Changing a helical minibinder against a polyketide cyclase/dehydrase family protein

The surface covered by the binder was a broad one, running from a greasy patch of phenylalanines, isoleucines and prolines in loops and helices to a more polar stretch of strands. It belonged to a Bacteriovoracales protein of the polyketide cyclase/dehydrase and lipid transport family, and the sequence used may be just one domain of it. All structures and outcomes here came from computational prediction, and none was measured in a laboratory.

Target: MKSLVINTIVNAKVDEILNNFNADTMQEATPPFINLEVPRFDGNSVSDQTHLITSIFGHYQSWVIEVTQKKETSDGIIIRTEAIETPFPFIMWIHTYHIRAIENGQTKITDNIKYKTENFAFDLLIYPIIYFIMYYRKPILMDKYNKEINI

Starting binder, 93 residues: MSKLEKLKKKYPFLILYIKIVVSLFDILDYIYYGIADMILPKKYLQLRKDQKKKGGPPVFDWDNPEMRKAYLEALEESKKKKEEMRKKREEKQ

Computed backbone of the complex, before any changes:
Amino acid sequence: MKSLVINTIVNAKVDEILNNFNADTMQEATPPFINLEVPRFDGNSVSDQTHLITSIFGHYQSWVIEVTQKKETSDGIIIRTEAIETPFPFIMWIHTYHIRAIENGQTKITDNIKYKTENFAFDLLIYPIIYFIMYYRKPILMDKYNKEINI
Amino acid sequence: MSKLEKLKKKYPFLILYIKIVVSLFDILDYIYYGIADMILPKKYLQLRKDQKKKGGPPVFDWDNPEMRKAYLEALEESKKKKEEMRKKREEKQ
């Protein structure tokens, strides 16, 4: 099992980020070598499902992801998602979002990814790819949420 | 220059690595499940190709019952196949 954490700080309120927690934002935050389609998006309530089709250099993967936990905290919200259907070589995929207000009127978005594949060697091969995909989101999210505030 | 071409110039070895690893897993998926296809629905991919051939970017209507039915049927068939192959591997062990 591999785990990674990516933190992004943006100049938007928690509610604004949650209002944009949708399929359009997922597609915007996707690296240019991935074509993302979202055949189904129910929302962000517990048991809501998201269906994804990813294309990476002509190779297609199909995902079915379900919201398993949504917990409000004093400074934000935690949304836990789990893949109920994964493409080879994945057998487990858990993506936990922690969106919380911090000082200075900013919000910290924490992406916690946990995954497991068919064996440890595949876990290692995939790790740099997952890290890059998740890290790539940071400047995109910062550009998205910071442009409206600078007026 | 496209965003992809800019990324290839900035991180050429990483992009090559991604290509190689994704291609490797496509081959290994064939070995594990007995076909070269990923678990993706073939009928959905064909419908998307047909949309692209009509001109420009494909326009998918996910409220289209034919597209939705094709996706769901292929997804169920893929699930059955993965479970059958997993059972065969476990029985061999």

In the starting model, the binder's first helix lay against target P32, F33 and F132. Its long second helix ran past target F57, I129 and H59 toward F88, while its third and fourth helices faced the strands, including target E37, H51, I53 and E85. Each variant was made from the best design so far and compared with it.

For L45R/W62F, the predicted outcome was a large loss of affinity. Binder L45, in the third helix, had only grazed target Y60, and binder W62, in a loop, had rested on target P39. The variant could not be placed on the target with confidence, so its new contacts were unknown. Arginine added a charge and phenylalanine offered a smaller ring, and either might have been responsible. The starting design was kept.

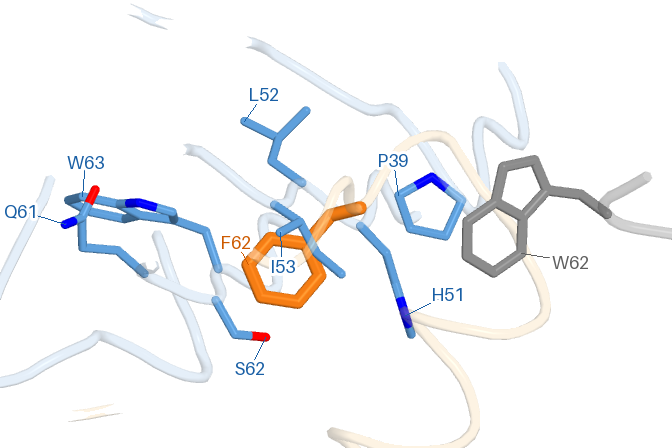
W62F near target P39, H51 and I53, with the variant laid onto the earlier pose, the old side chain in gray, the new one in orange and target residues in blue. Each close-up shows one of several predicted models, with close polar atoms joined by dashes; the discussion ignores those that don't recur across predictions.

Following I18K, the complex showed severely impaired binding in the prediction. Binder I18, in the second helix, had sat among target F33, F57 and I129, and the lysine version had no reliable binding arrangement. These greasy neighbors offer nothing to compensate a charge for the water it gives up, which probably explains why the change was dropped.

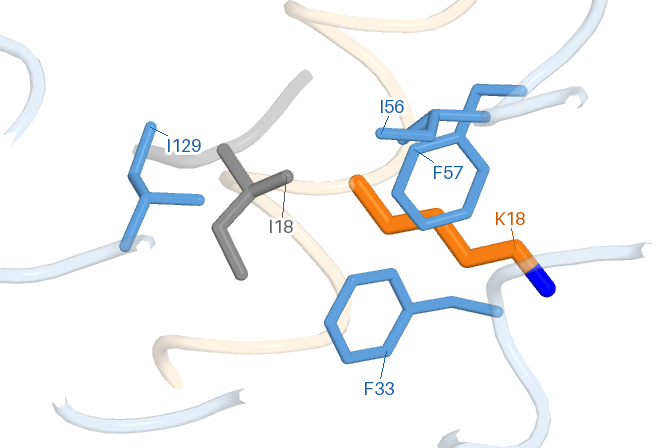
I18K among target F33, I56, F57 and I129, with the variant laid onto the earlier pose.

Y11F/L75A probably left the binder holding the target about as tightly as before. In the loop after the first helix, binder F11 lay against target F132 just as the tyrosine had, suggesting that the hydroxyl mattered little. Binder L75, in the fourth helix, had brushed target H51, S62 and V64, and alanine made no lasting contact. With no predicted advantage, neither change was carried forward.

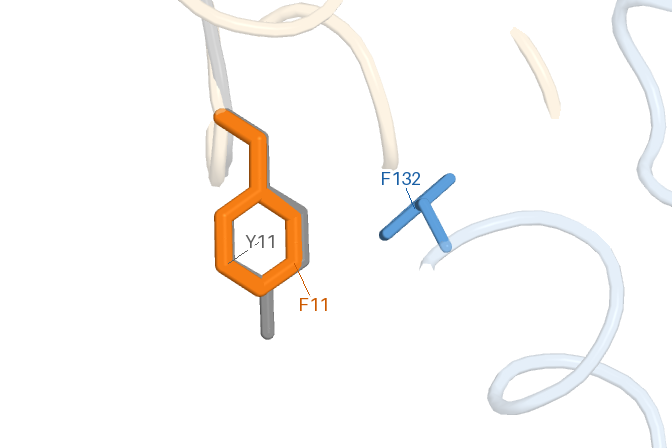
Y11F beside target F132.

With K19F/F60A, the binder was predicted to be poorer than the best design so far. Binder K19, in the second helix, had leaned on target F57, and binder F60, in a loop, had touched target E37. Phenylalanine might seem a natural partner for F57, but the modelled complex became uncertain. Losing the ring at binder position 60 could equally have been the cause, and both changes were set aside.

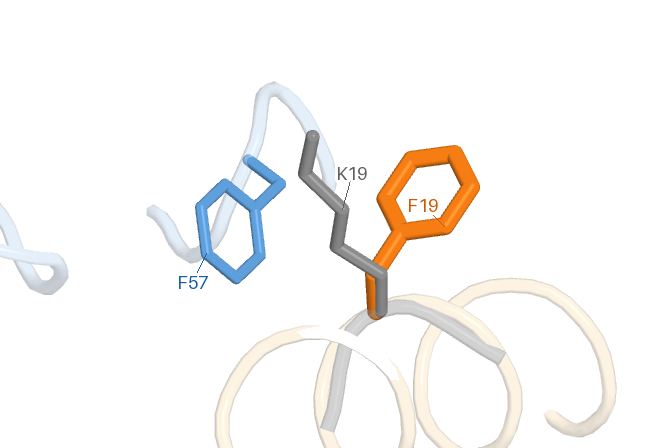
K19F beside target F57.

When Y71V was tried, modelled binding to the target dropped. Binder Y71, in the fourth helix, had hydrogen-bonded to target H51 and pressed against both H51 and I53. Valine touched target P39 instead. A short side chain with no hydroxyl presumably could not replace the tyrosine's reach or its hydrogen bond, so the tyrosine stayed.

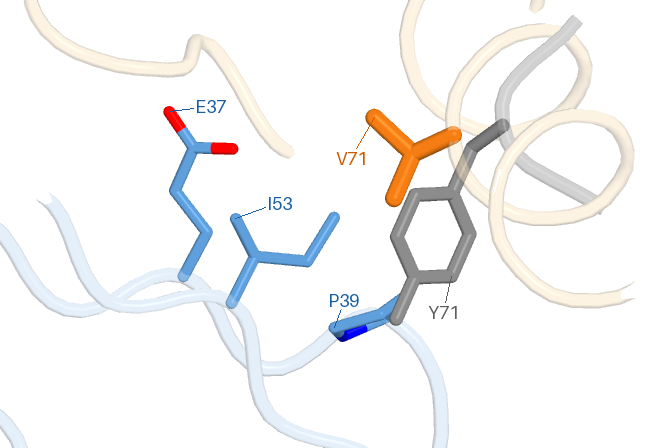
Y71V near target E37, P39 and I53, with the old binder laid onto the new pose.

L7Q/Y44D was a large predicted step back from the best design so far. Binder L7, in the first helix, had nestled among target P32, F33 and F132, and binder Y44, in the third, had covered target I53. No dependable model of the new complex emerged. Both changes put strongly polar groups against nonpolar surface, and the aspartate may also have been repelled by target E37 nearby. Their effects could not be separated, and neither was retained.

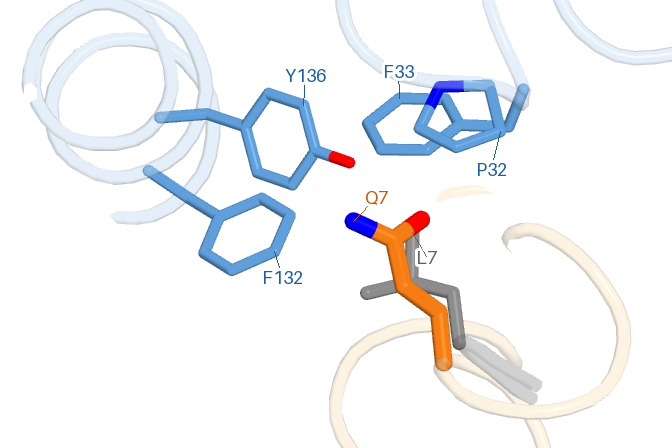
L7Q among target P32, F33, F132 and Y136.

The prediction for Y17F/K19V was a steep fall in affinity. Binder Y17, in the second helix, had hydrogen-bonded to the backbone of target L125 while lying against P128 and I129. Phenylalanine cannot make that bond, and valine is much shorter than the lysine that had met target F57. Either could have hurt, but the variant's position on the target was too uncertain to say, and it was discarded.

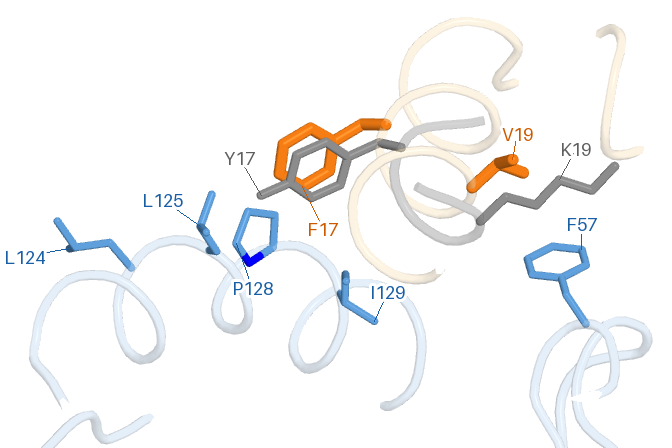
Y17F and K19V near target F57, L125, P128 and I129.

After Y11F/K19L, computed binding was impaired. The contacts of binder Y11 with target F132 and of K19 with target F57 gave way to an unresolved interface, and the pair was not kept. Since Y11F had been tolerated alongside L75A, suspicion fell on K19L. Every variant that made position 19 hydrophobic had fared worse, although none changed it alone. Lysine may suit the site because its carbon chain can touch a ring while its charged tip stays in water.

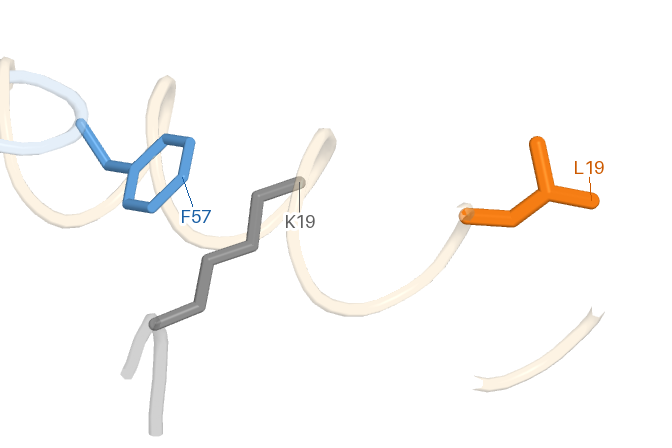
K19L beside target F57, with the variant laid onto the earlier pose.

Y11L probably left the binder holding the target far less tightly. Where binder Y11 had met target F132, the leucine version yielded no trustworthy complex. Read together with Y11F/L75A, this suggested that the position needs a flat aromatic ring and that greasiness alone is insufficient. Tyrosine remained.

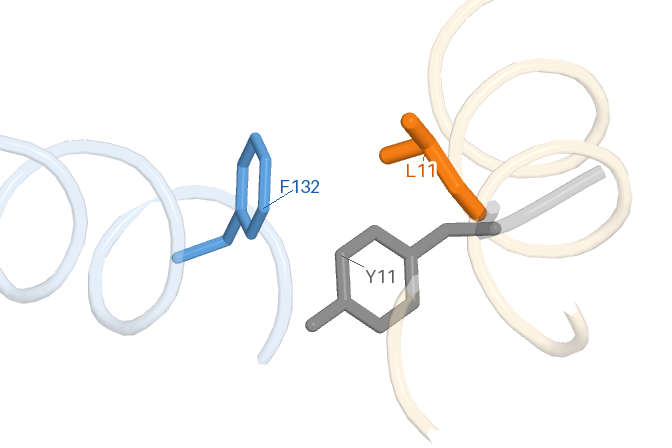
Y11L beside target F132.

L4W likely made a poorer binder than the best design so far. Binder L4, in the first helix, had touched target P32 and F33, and tryptophan kept those neighbors while also reaching F57. The contacts did not explain the decline, though the bulky ring may have fitted awkwardly. Touching more of the target was no guarantee of improvement, and leucine was kept.

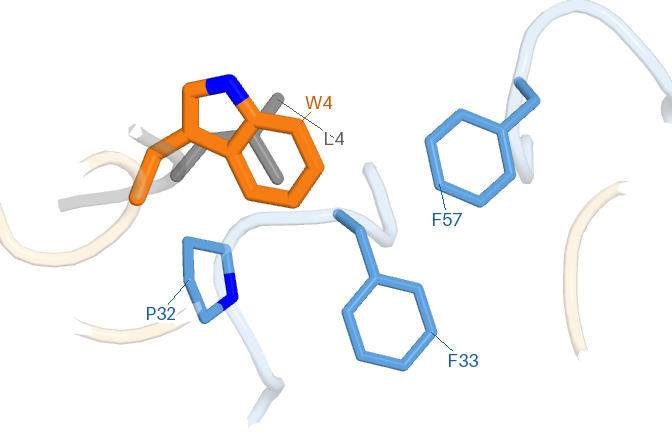
L4W near target P32, F33 and F57.

With I18N/L45R, binding fell sharply according to the model. Binder I18 had filled the space among target F33, F57 and I129, and L45 had skimmed target Y60, but no credible placement was found for the variant. A polar amide at position 18 would plausibly suffer much as lysine had. However, L45R had also appeared in another much poorer variant, so the blame could not be assigned. Neither change went forward.

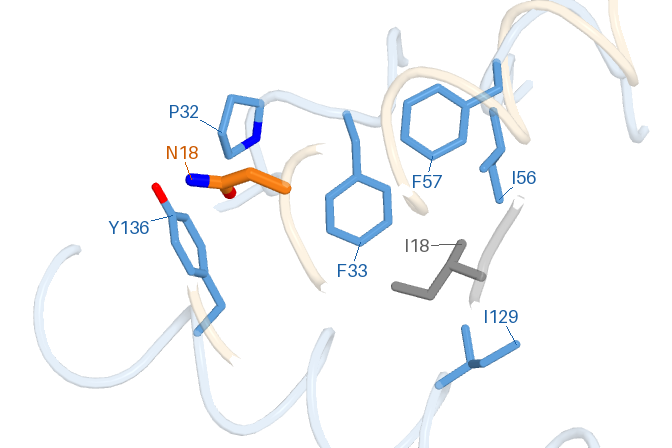
I18N near target F33, I56, F57 and I129, with the variant laid onto the earlier pose.

V22P marked a major predicted regression from the best design so far. Binder V22 had rested against target I56 and H59, and with proline the interface could no longer be modelled confidently. Proline lacks the backbone hydrogen that a helix needs, so it probably distorted the middle of the second helix, which carried much of the interface. The starting design still stood.

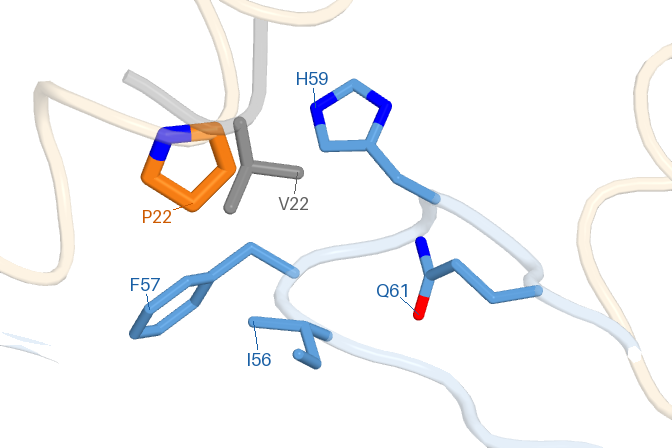
V22P near target I56, F57 and H59.

For D29S, the predicted outcome was a gain of affinity. Binder D29, late in the second helix, had lain against target F88, and serine did the same. Elsewhere, binder D37 gained a contact with target P87 and a hydrogen bond to the backbone of F88, while binder Y17 lost touch with target P128. A small neutral side chain probably sat more comfortably than a carboxylate beside the aromatic ring, perhaps letting this region settle closer. This variant became the best design so far.

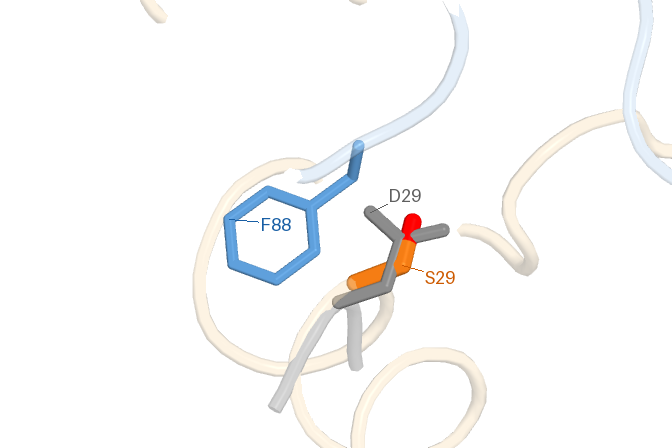
D29S beside target F88.

Following L14M/P58M, added to the D29S design, predicted binding was essentially unchanged. Binder M14, in the second helix, met target F132 as leucine had, a reasonable match for two hydrophobic side chains of similar size. Binder loop position 58 made no consistent contact before or after. Binder L7 picked up target Y136 and binder Y17 picked up target L125 and P128, while binder F60 left target E37. These shifts brought no clear benefit, and the changes were not adopted.

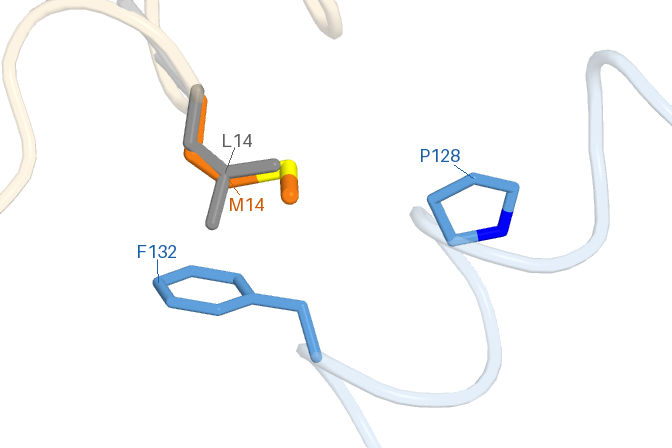
L14M near target P128 and F132.

R48F probably left the binder holding the target less tightly. Binder R48, in the third helix, had formed a salt bridge with target E37. Phenylalanine touched E37 and I53 but could not pair with the charge, and the added nonpolar contact apparently did not make up for that. Arginine was retained.

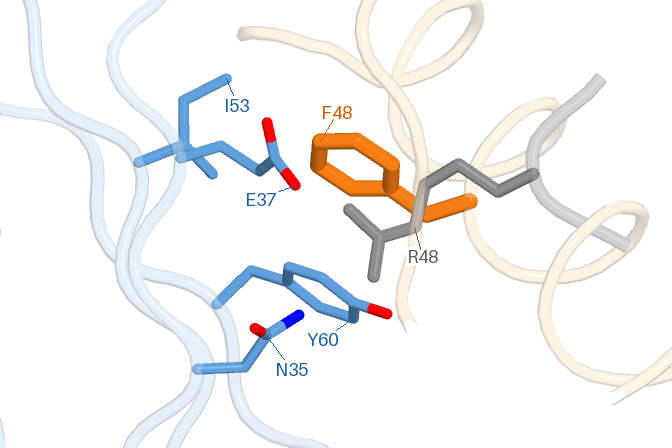
R48F near target E37, I53 and Y60.

With P41I/S78K, the binder was likely far better than the best design so far. Neither old residue had made a persistent contact with the target. Binder I41, in the third helix, now fitted against target I53, Y60 and Q61, while binder K78, in the fourth, hydrogen-bonded to target S62 and formed a salt bridge with E85. Binder Y17, Y32 and Y44 gained contacts with target L125, F122 and E37 respectively, and binder D37, F60 and W62 lost theirs with target P87, E37 and P39. Isoleucine plausibly supplied hydrophobic bulk and a more regular helix, and lysine the length and charge that serine lacked. Neither was tested alone, so the credit belonged to the pair, and both were kept.

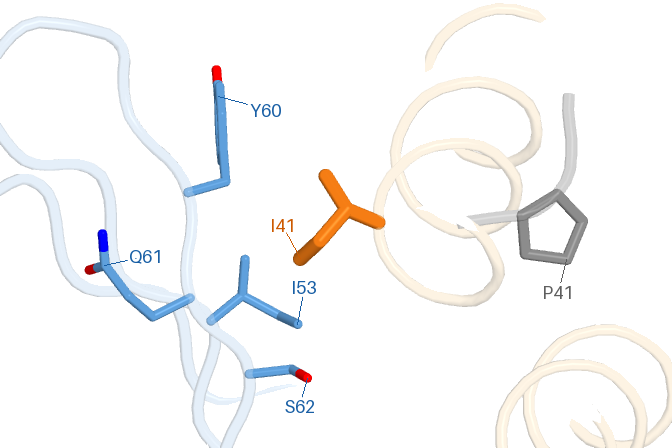
P41I near target I53, Y60, Q61 and S62, with the old binder laid onto the new pose.

The best design overall was therefore D29S/P41I/S78K, which had a confidently modelled interface and was predicted to bind far better than the start.

Final binder: MSKLEKLKKKYPFLILYIKIVVSLFDILSYIYYGIADMILIKKYLQLRKDQKKKGGPPVFDWDNPEMRKAYLEALEEKKKKKEEMRKKREEKQ

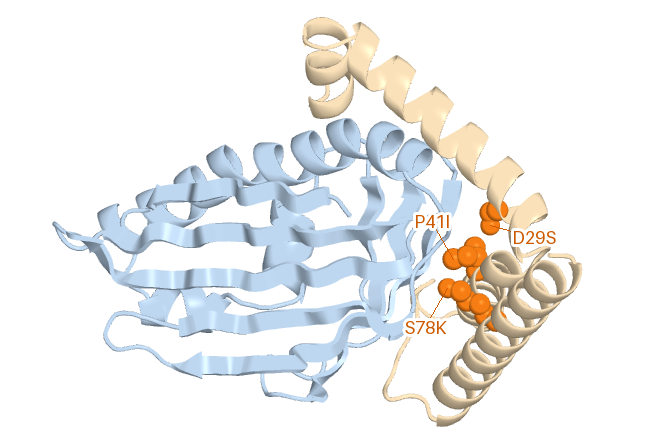
The whole final complex, with the target in pale blue, the binder in pale orange and the side chains that differ from the start as orange spheres.

Against the target's greasy patch of P32, F33, F57, I129 and F132, the predictions favored well-fitted nonpolar side chains on the binder: isoleucine at 18, an aromatic ring at 11, leucine over tryptophan at 4, and valine over proline at 22. Leucine or methionine served at 14. Keeping binder L7, Y17, K19 and Y44 also looked prudent, although that evidence came only from paired changes. Beside target F88, small neutral serine was preferred to aspartate at binder position 29.

Along the strands, the predictions favored long side chains with matching polar partners: binder R48 for target E37, binder Y71 for target H51, and binder K78 for target S62 and E85, the last together with binder I41 against target I53 and Y60. They argued against putting charge into the greasy patch, breaking the second helix with proline, and giving up a salt bridge or hydrogen bond merely for more hydrophobic contact.